Substitutions in a minibinder against a ferritin-like protein

The target, a ferritin-like domain-containing protein from Paeniclostridium sordellii: MKLYEYIYLANMYIQISKVEMHHLDILGQVITLLGGNPQYRGSYSTNFKPWNRSFVYYGVNICERLYKDLESEYSAIASYKRHIEIIDDDYIRKILQRIILDEKVHIKHFKSAIKKYCN

The starting binder, 69 residues in three helices: MNFEVYLEIARAFRSGGHPPDDDVSREIASTARDEALELIAEAARRRREDGTLPSNREEIERILRSLAQ

Computed backbone of the complex, before any changes:
Amino acid sequence: MKLYEYIYLANMYIQISKVEMHHLDILGQVITLLGGNPQYRGSYSTNFKPWNRSFVYYGVNICERLYKDLESEYSAIASYKRHIEIIDDDYIRKILQRIILDEKVHIKHFKSAIKKYCN
Amino acid sequence: MNFEVYLEIARAFRSGGHPPDDDVSREIASTARDEALELIAEAARRRREDGTLPSNREEIERILRSLAQ
Repeated sequence: MKLYEYIYLANMYIQISKVEMHHLDILGQVITLLGGNPQYRGSYSTNFKPWNRSFVYYGVNICERLYKDLESEYSAIASYKRHIEIIDDDYIRKILQRIILDEKVHIKHFKSAIKKYCN
Repeated sequence: MNFEVYLEIARAFRSGGHPPDDDVSREIASTARDEALELIAEAARRRREDGTLPSNREEIERILRSLAQ
């Protein structure tokens, strides 16, 4: 892979990650506004300790990563849509619908990268 | 995977930091998203059944504006 292609893909992933972190922050704010208690549900608890590059699935094939990430975006949209159908609050539904628009932009970026680099 | 990881991700974003942006970060964020959505759905269901949760319209509108940039 050429250097400019690597830089393009790295920047794309950084921007997508920033948007996804913003979405998580918003969901936390919604939980708090609703009086919910975002308590631990009995899962493994740590301060980002599992997060480092040695734990990342490291496929040398960027195309495999792009296809997996595209699939993950569709899964995210499906989850938001399922919850919109059961949440009886117009404002919360609008928030989730707006988040879906960002996920659709991410899908466009992943599809464009796959078309360009994975023929 | 758990809410404490979700909080650290949100805090890092709020403070301008950035947690690792690899596949592990995205997997953890996906799990936290689903847990958050389940908590939101449960709270909204309680509101419908007993009407006990307060209105937060203005704060929700601020959230919508932040998403629109």

The site was largely helical. The binder's second and third helices covered a hydrophobic patch that included target Leu27, Val30, Ile31, Leu33, Ile92 and Ile95, with charged target residues such as Glu20, Arg65, Asp69 and Asp88 farther out. All structures here were modelled, and every outcome is a prediction from those models, not a measurement.

1. Glutamate in place of binder Ser66 was predicted to be neutral. The serine in helix 3 had only grazed target His22 and Ile26, whereas the longer glutamate lay against His22 and hydrogen-bonded to it. The binder also shifted, and the new bond brought no net gain, so the starting design was kept.

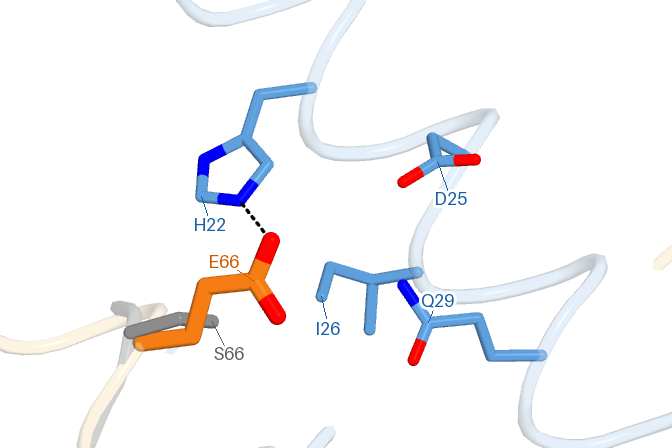
Glutamate (orange) in place of binder Ser66 (gray), with target His22, Asp25, Ile26 and Gln29 in blue. These views use one predicted model apiece and draw its polar contacts as dashes; a bond that most other predictions lack is treated as absent in the text.

2. Methionine in place of binder Phe3, with phenylalanine in place of Leu53, left the modelled interface about as good as before. Position 3 lost its contact with target Pro38, while position 53, previously unengaged, reached target Leu34, Asp89 and Ile92. Loss and gain may have cancelled, and neither substitution was kept.

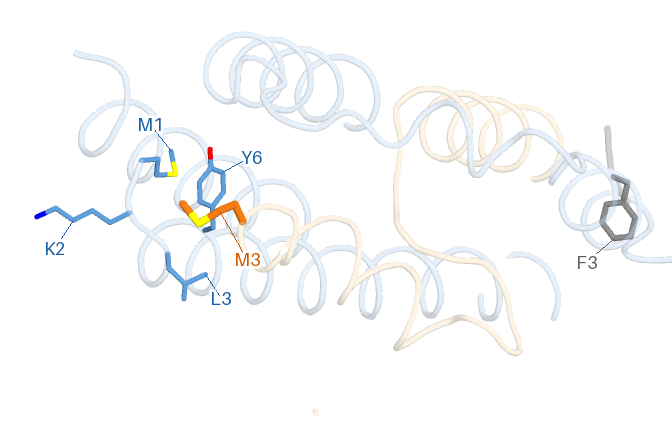
Methionine in place of binder Phe3, with the old binder overlaid on the new pose, near target Met1, Lys2, Leu3 and Tyr6.

3. Tryptophan in place of binder Tyr6 and isoleucine in place of Leu67 were predicted to destabilize the complex. Tyr6 had hydrogen-bonded to the backbone of target Leu24, and Leu67 had rested against target Ile26, Arg98 and Ile99. The variant could not be placed reliably, leaving the cause unresolved.

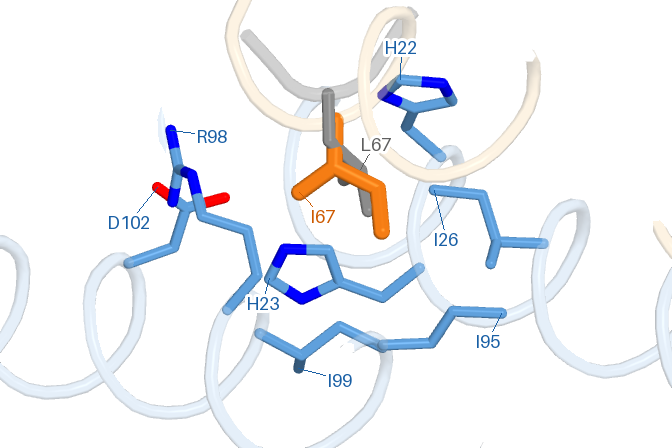
Isoleucine in place of binder Leu67, near target Ile26, Ile95, Arg98 and Ile99.

4. With lysine in place of binder Val5 and glutamate in place of Asp22, the predicted effect was negligible. Position 5 lost a faint contact with target Phe48 and Trp51, and position 22 traded one with target Arg65 for others with Tyr13 and Ser17. Both seemed peripheral, and the starting design stayed.

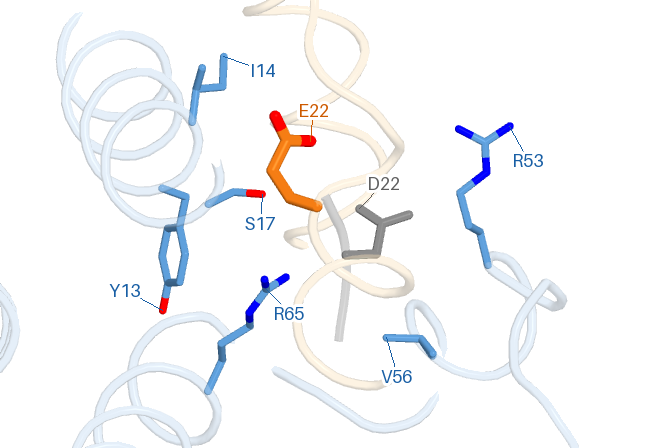
Glutamate in place of binder Asp22, near target Tyr13, Ser17 and Arg65.

5. Alanine in place of both binder Ile28 and Leu53, with serine in place of Ala41, had a negative predicted effect. Only Ala41 had made steady contact, against target Ile86 and Ile87. A hydroxyl may suit that nonpolar spot poorly, or trimming the larger side chains may have loosened the binder's fold. No dependable pose emerged to separate these possibilities.

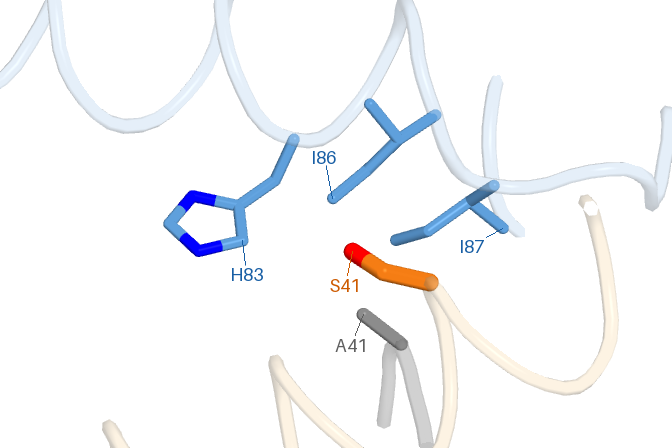
Serine in place of binder Ala41, overlaid on the earlier pose, near target His83, Ile86 and Ile87.

6. Isoleucine in place of binder Tyr6, asparagine in place of Asp21 and phenylalanine in place of Ile60 were together predicted to be neutral. Phe60 added target Val30, Leu33 and Ile92 to the existing contacts with Tyr91 and Ile95. Position 6 lost its hydrogen bond and moved to target Ser17, perhaps offsetting this, while position 21 stayed marginal. None was retained.

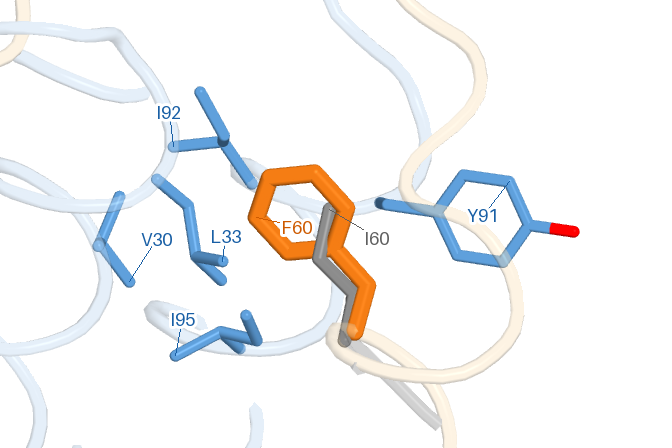
Phenylalanine in place of binder Ile60, near target Val30, Leu33, Tyr91, Ile92 and Ile95.

7. With methionine in place of binder Phe13, leucine in place of Pro19 and histidine in place of Glu61, the modelled interface deteriorated. Phe13 had leaned on target Met21, while the other two scarcely met the target. Losing the ring or the loop's rigid proline might have mattered, but the variant's placement was too uncertain to tell.

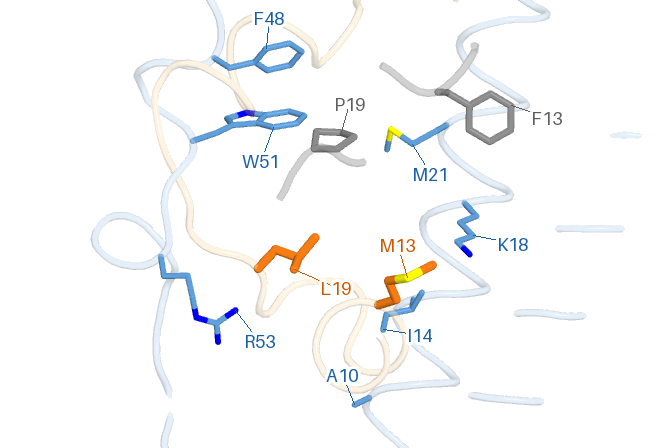
Methionine in place of binder Phe13 and leucine in place of Pro19, overlaid on the earlier pose, near target Lys18, Met21 and Trp51.

8. Leucine in place of binder Ile40 and threonine in place of Ile63 made little predicted difference. Leu40 held target Val30, Ile31 and Ile92, and exchanged Leu27 for Ile87. The smaller, more polar Thr63 kept target Ile26 but lost Ile95. The patch apparently tolerated this pair, which was not adopted.

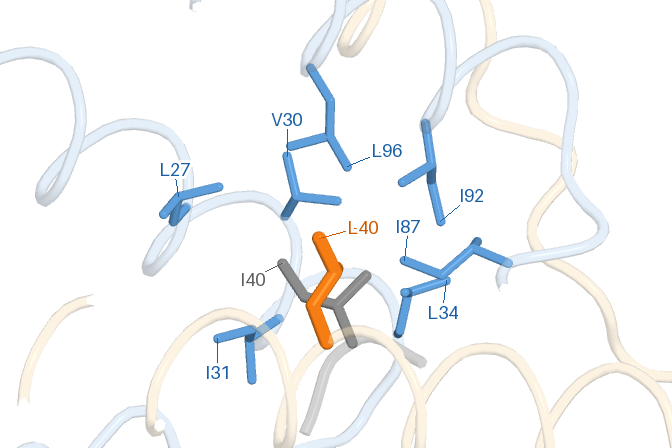
Leucine in place of binder Ile40, near target Leu27, Val30, Ile31, Ile87 and Ile92.

9. Glutamate in place of binder Asp23, valine in place of Glu38 and phenylalanine in place of Ile40 were predicted to be strongly deleterious. Asp23 had formed a salt bridge with target Arg65, Glu38 had brushed target His83, and Ile40 had sat in the hydrophobic patch. A ring may be too bulky where leucine had fitted, though with three substitutions and no reliable pose this remained conjecture.

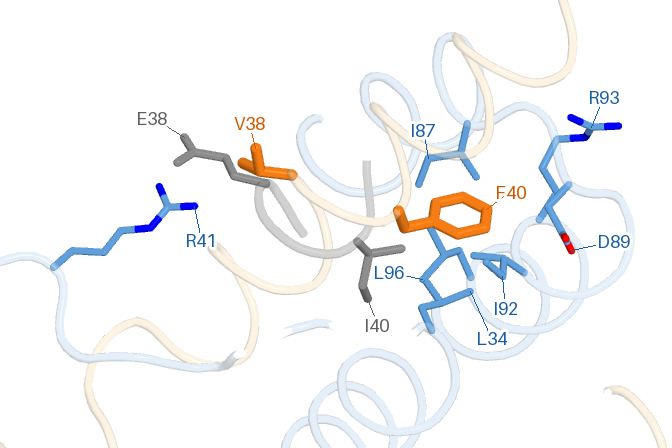
Phenylalanine in place of binder Ile40 and valine in place of Glu38, overlaid on the earlier pose, near target Leu34, Ile87, Ile92 and Leu96.

10. Aspartate in place of binder Tyr6, alanine in place of Ser25 and leucine in place of Ile60 were predicted to stabilize the complex. In a shifted pose, position 6 left target Leu24 and Gly28 to meet Tyr13 and form a salt bridge with Arg65. Leu60 kept target Tyr91 and exchanged Ile95 for Leu33 and Ile92. Ala25 made no steady contact, although alanine generally favors helices. The credit could not be divided, and this variant became the best design so far.

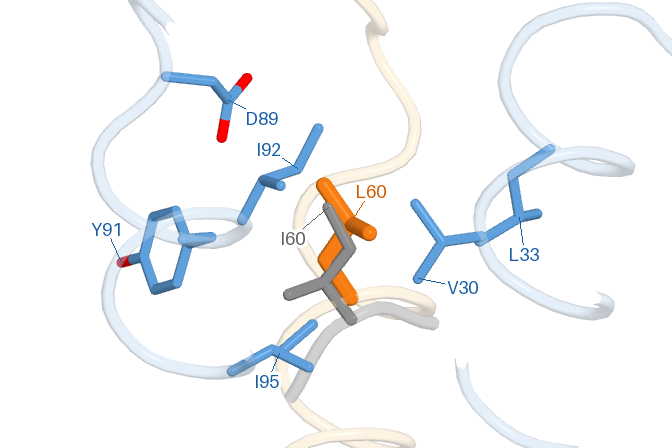
Leucine in place of binder Ile60, near target Leu33, Tyr91, Ile92 and Ile95.

11. For lysine in place of binder Glu27, leucine in place of Glu35 and methionine in place of Leu37, the predicted effect was strongly negative. The glutamates had made little or no contact, but Leu37 had nestled among target Ser79, Tyr80, His83 and Leu96. Flexible methionine may have filled that pocket less well, or the altered charge may have mattered. The model gave no trustworthy arrangement to check.

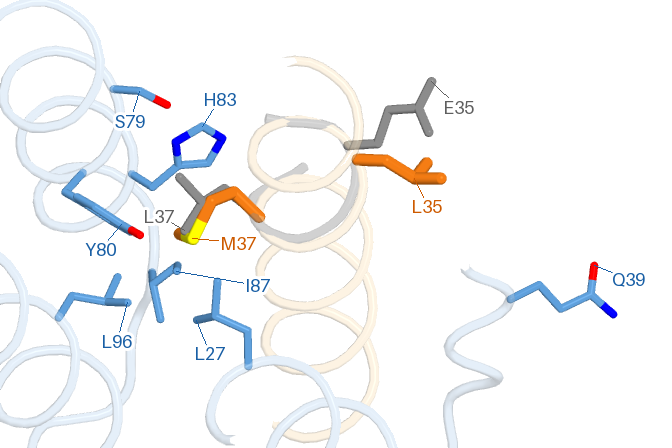
Methionine in place of binder Leu37 and leucine in place of Glu35, near target Ser79, Tyr80, His83 and Leu96.

12. Leucine in place of binder Ala32 was predicted to be neutral. Unlike the alanine, it reached target Leu24 and Tyr40, and binder Ile28 met target Tyr44 as the pose moved. The extra hydrophobic contact brought no evident advantage, so Ala32 stayed.

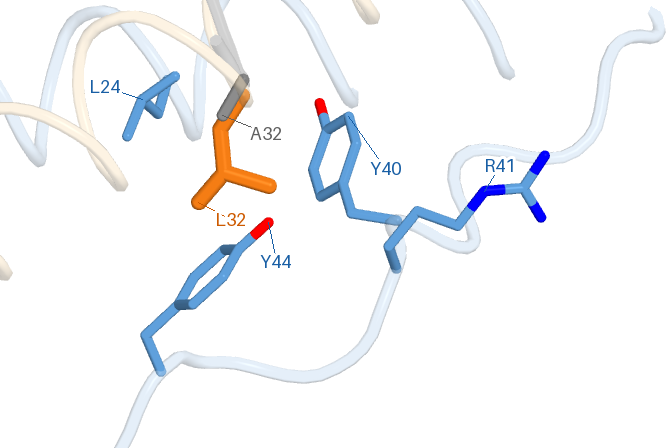
Leucine in place of binder Ala32, near target Leu24, Tyr40 and Tyr44.

13. With glutamate in place of binder Ala68, the modelled interface improved. Both residues only skimmed target Arg98, while the pose shifted and binder Ile9 gained target Ala10 and Ile14. A negative charge near the arginine may have helped, but no salt bridge appeared, and the local contacts did not explain the gain. Glu68 was carried forward.

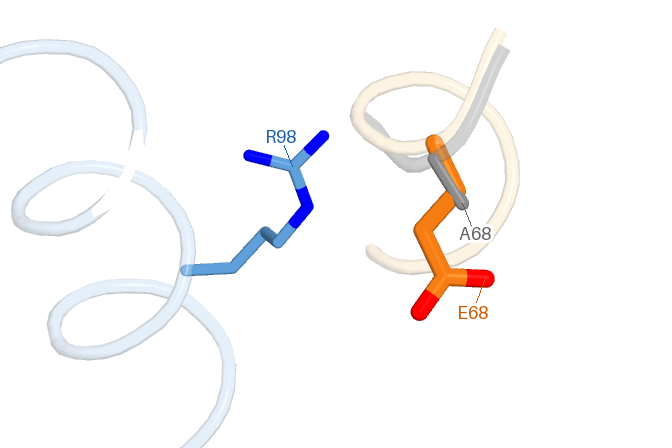
Glutamate in place of binder Ala68, near target Arg98.

14. Leucine in place of binder Arg26, with valine in place of Asn56, was predicted to be beneficial. Arg26 had paired with target Asp69 but also lay near the like charge of Arg65. Leu26 instead settled against target Tyr13 and Glu20, so relief of repulsion plausibly contributed. Val56 kept contact with target Leu33 without asparagine's hydrogen bond to its backbone, and binder Arg47 gained one to the backbone of target Leu34. Both substitutions entered the best design so far.

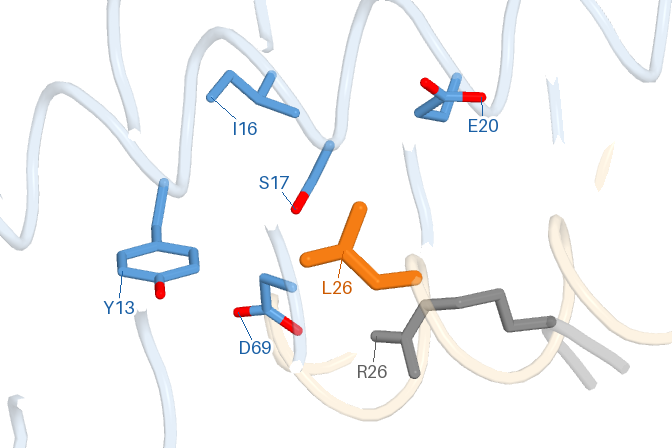
Leucine in place of binder Arg26, with the old binder overlaid on the new pose, near target Tyr13, Glu20 and Asp69.

15. Alanine in place of binder Leu7, threonine in place of Ala25 and isoleucine in place of Leu60 were predicted to destabilize the complex. Position 7 lost target Gly28, position 25 lost target Met21, and position 60 lost target Leu33 while keeping Tyr91 and Ile92. Thinner packing at all three sites was a plausible cause, and the variant was dropped.

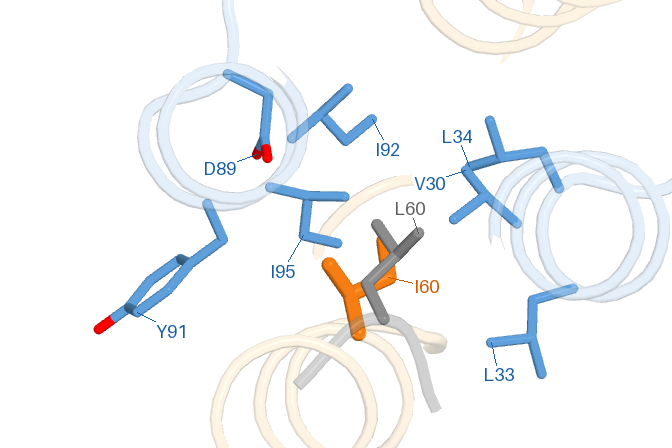
Isoleucine in place of binder Leu60, near target Leu33, Tyr91 and Ile92.

16. Leucine in place of binder Phe3 and tyrosine in place of Phe13 had no appreciable predicted effect. Position 3 let go of target Ile31, and Tyr13 kept target Met21 but not Lys18. These helix 1 contacts seemed dispensable, or were offset as binder Leu37 met target Leu27. Both phenylalanines remained.

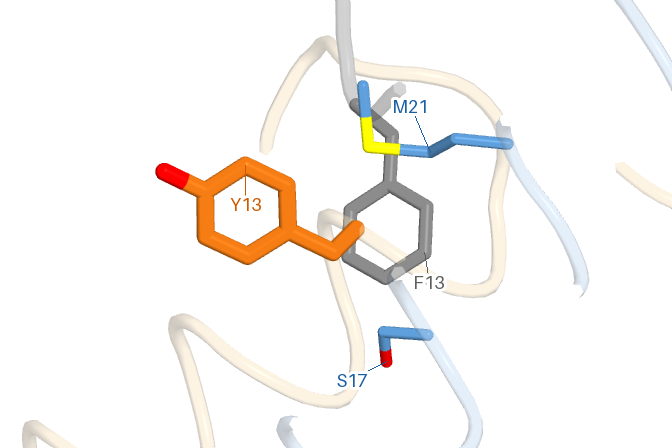
Tyrosine in place of binder Phe13, with the old binder overlaid on the new pose, near target Ser17 and Met21.

17. Valine in place of each of binder Ala25, Ile28 and Ile63 was predicted to be neutral. Val25 added target Ser17 to Met21, and Val28 reached target Tyr44. The shorter Val63 held target Ile26 and Ile95 but lost Gln29 and Val30. These changes may have balanced, and the best design so far stood.

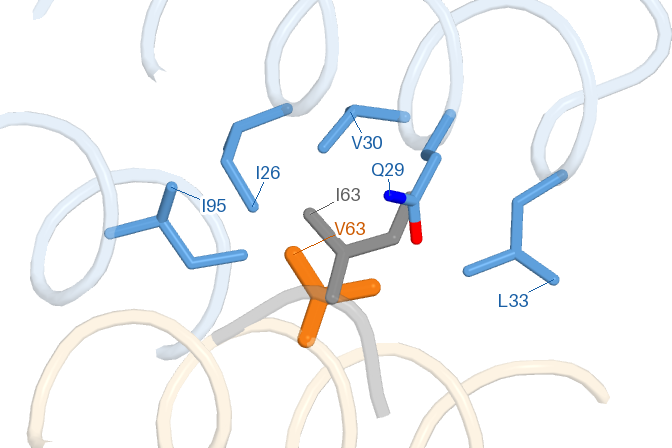
Valine in place of binder Ile63, near target Ile26, Gln29, Val30 and Ile95.

18. With glutamine in place of binder Asp22, arginine in place of Ser30 and glutamate in place of Ser66, the predicted effect was positive. Gln22 added target Ile14 to Tyr13. Where Ser30 had hardly reached target Ser72, arginine lay against it and formed a salt bridge with Asp69, the former partner of binder Arg26. Glu66 hydrogen-bonded to target His22 and Gln29, despite the nearby negative charge of Asp25. It had been neutral alone in the starting design, suggesting that the other substitutions or the changed setting mattered. All three were kept.

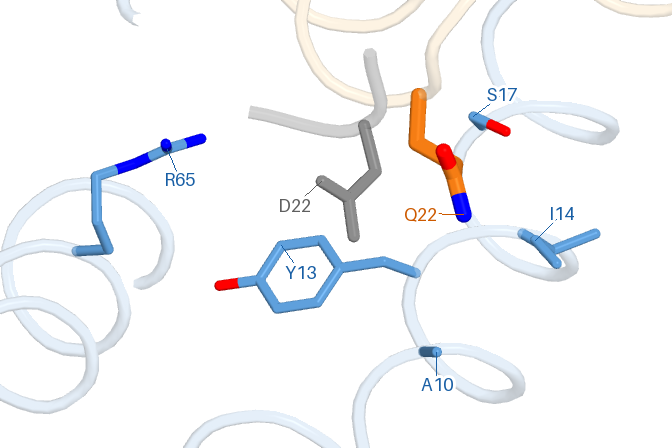
Glutamine in place of binder Asp22, near target Tyr13, Ile14 and Arg65.

19. Asparagine in place of binder Arg33, valine in place of Arg57 and tyrosine in place of Leu64 made the modelled interface deteriorate sharply. Arg33 had formed a salt bridge with target Glu20 and stretched along Ala76 and Tyr80, whereas the short asparagine offered only a hydrogen bond to Tyr80. Position 57 still met target Tyr91, and position 64 still met target Lys94, Ile95 and Arg98. Losing Arg33 was therefore the likeliest cause, though it was not tested alone.

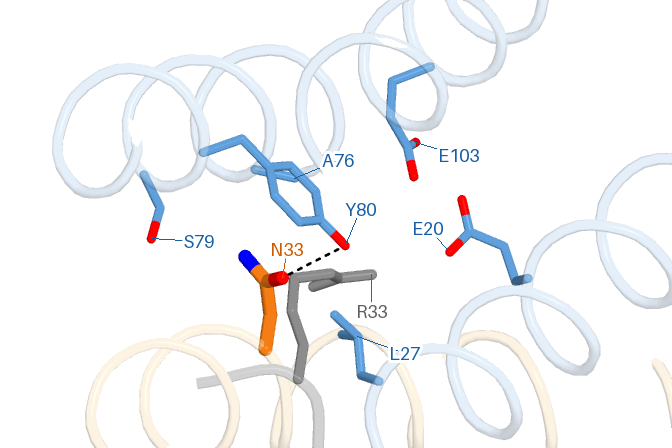
Asparagine in place of binder Arg33, near target Glu20, Ala76 and Tyr80.

The best design overall was variant 18, with a confidently modelled interface and far better predicted binding than the start: MNFEVDLEIARAFRSGGHPPDQDVALEIARTARDEALELIAEAARRRREDGTLPSVREELERILRELEQ

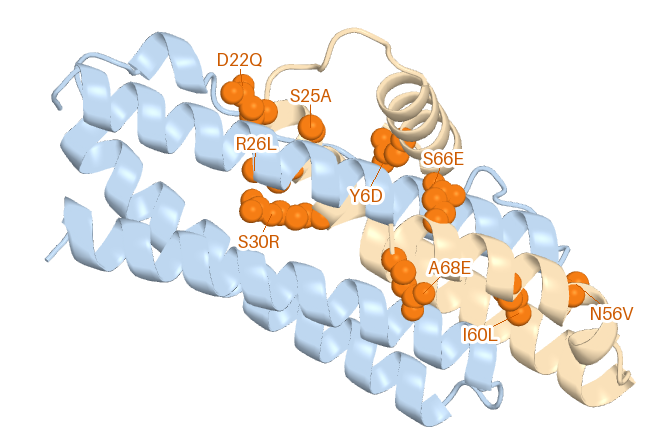
The final complex, with the target pale blue, the binder pale orange and side chains that differ from the start as orange spheres.

The predictions favor aliphatic side chains along the target's hydrophobic patch. Binder Leu37 and Ile40 carried this contact in helix 2, against target Leu27, Val30, Ile31 and Tyr80, with the small Ala41 beside target Ile86 and Ile87. In helix 3, binder Leu60, Ile63, Leu64 and Leu67 covered target Ile26, Leu33, Tyr91 and Ile95.

Around the patch, the models favor matched charges: binder Arg33 with target Glu20, binder Arg30 with target Asp69, binder Asp23 with target Arg65, and binder Arg48 with target Asp88. They also favor glutamate at binder position 68 and, as part of a pair, leucine at 26 over an arginine close to target Arg65.

The predictions argue against shortening binder Arg33, placing a ring at 40, or introducing methionine at 37 or serine at 41, although each was tried only alongside other substitutions. An added contact did not by itself ensure a predicted gain, as leucine at binder position 32 showed.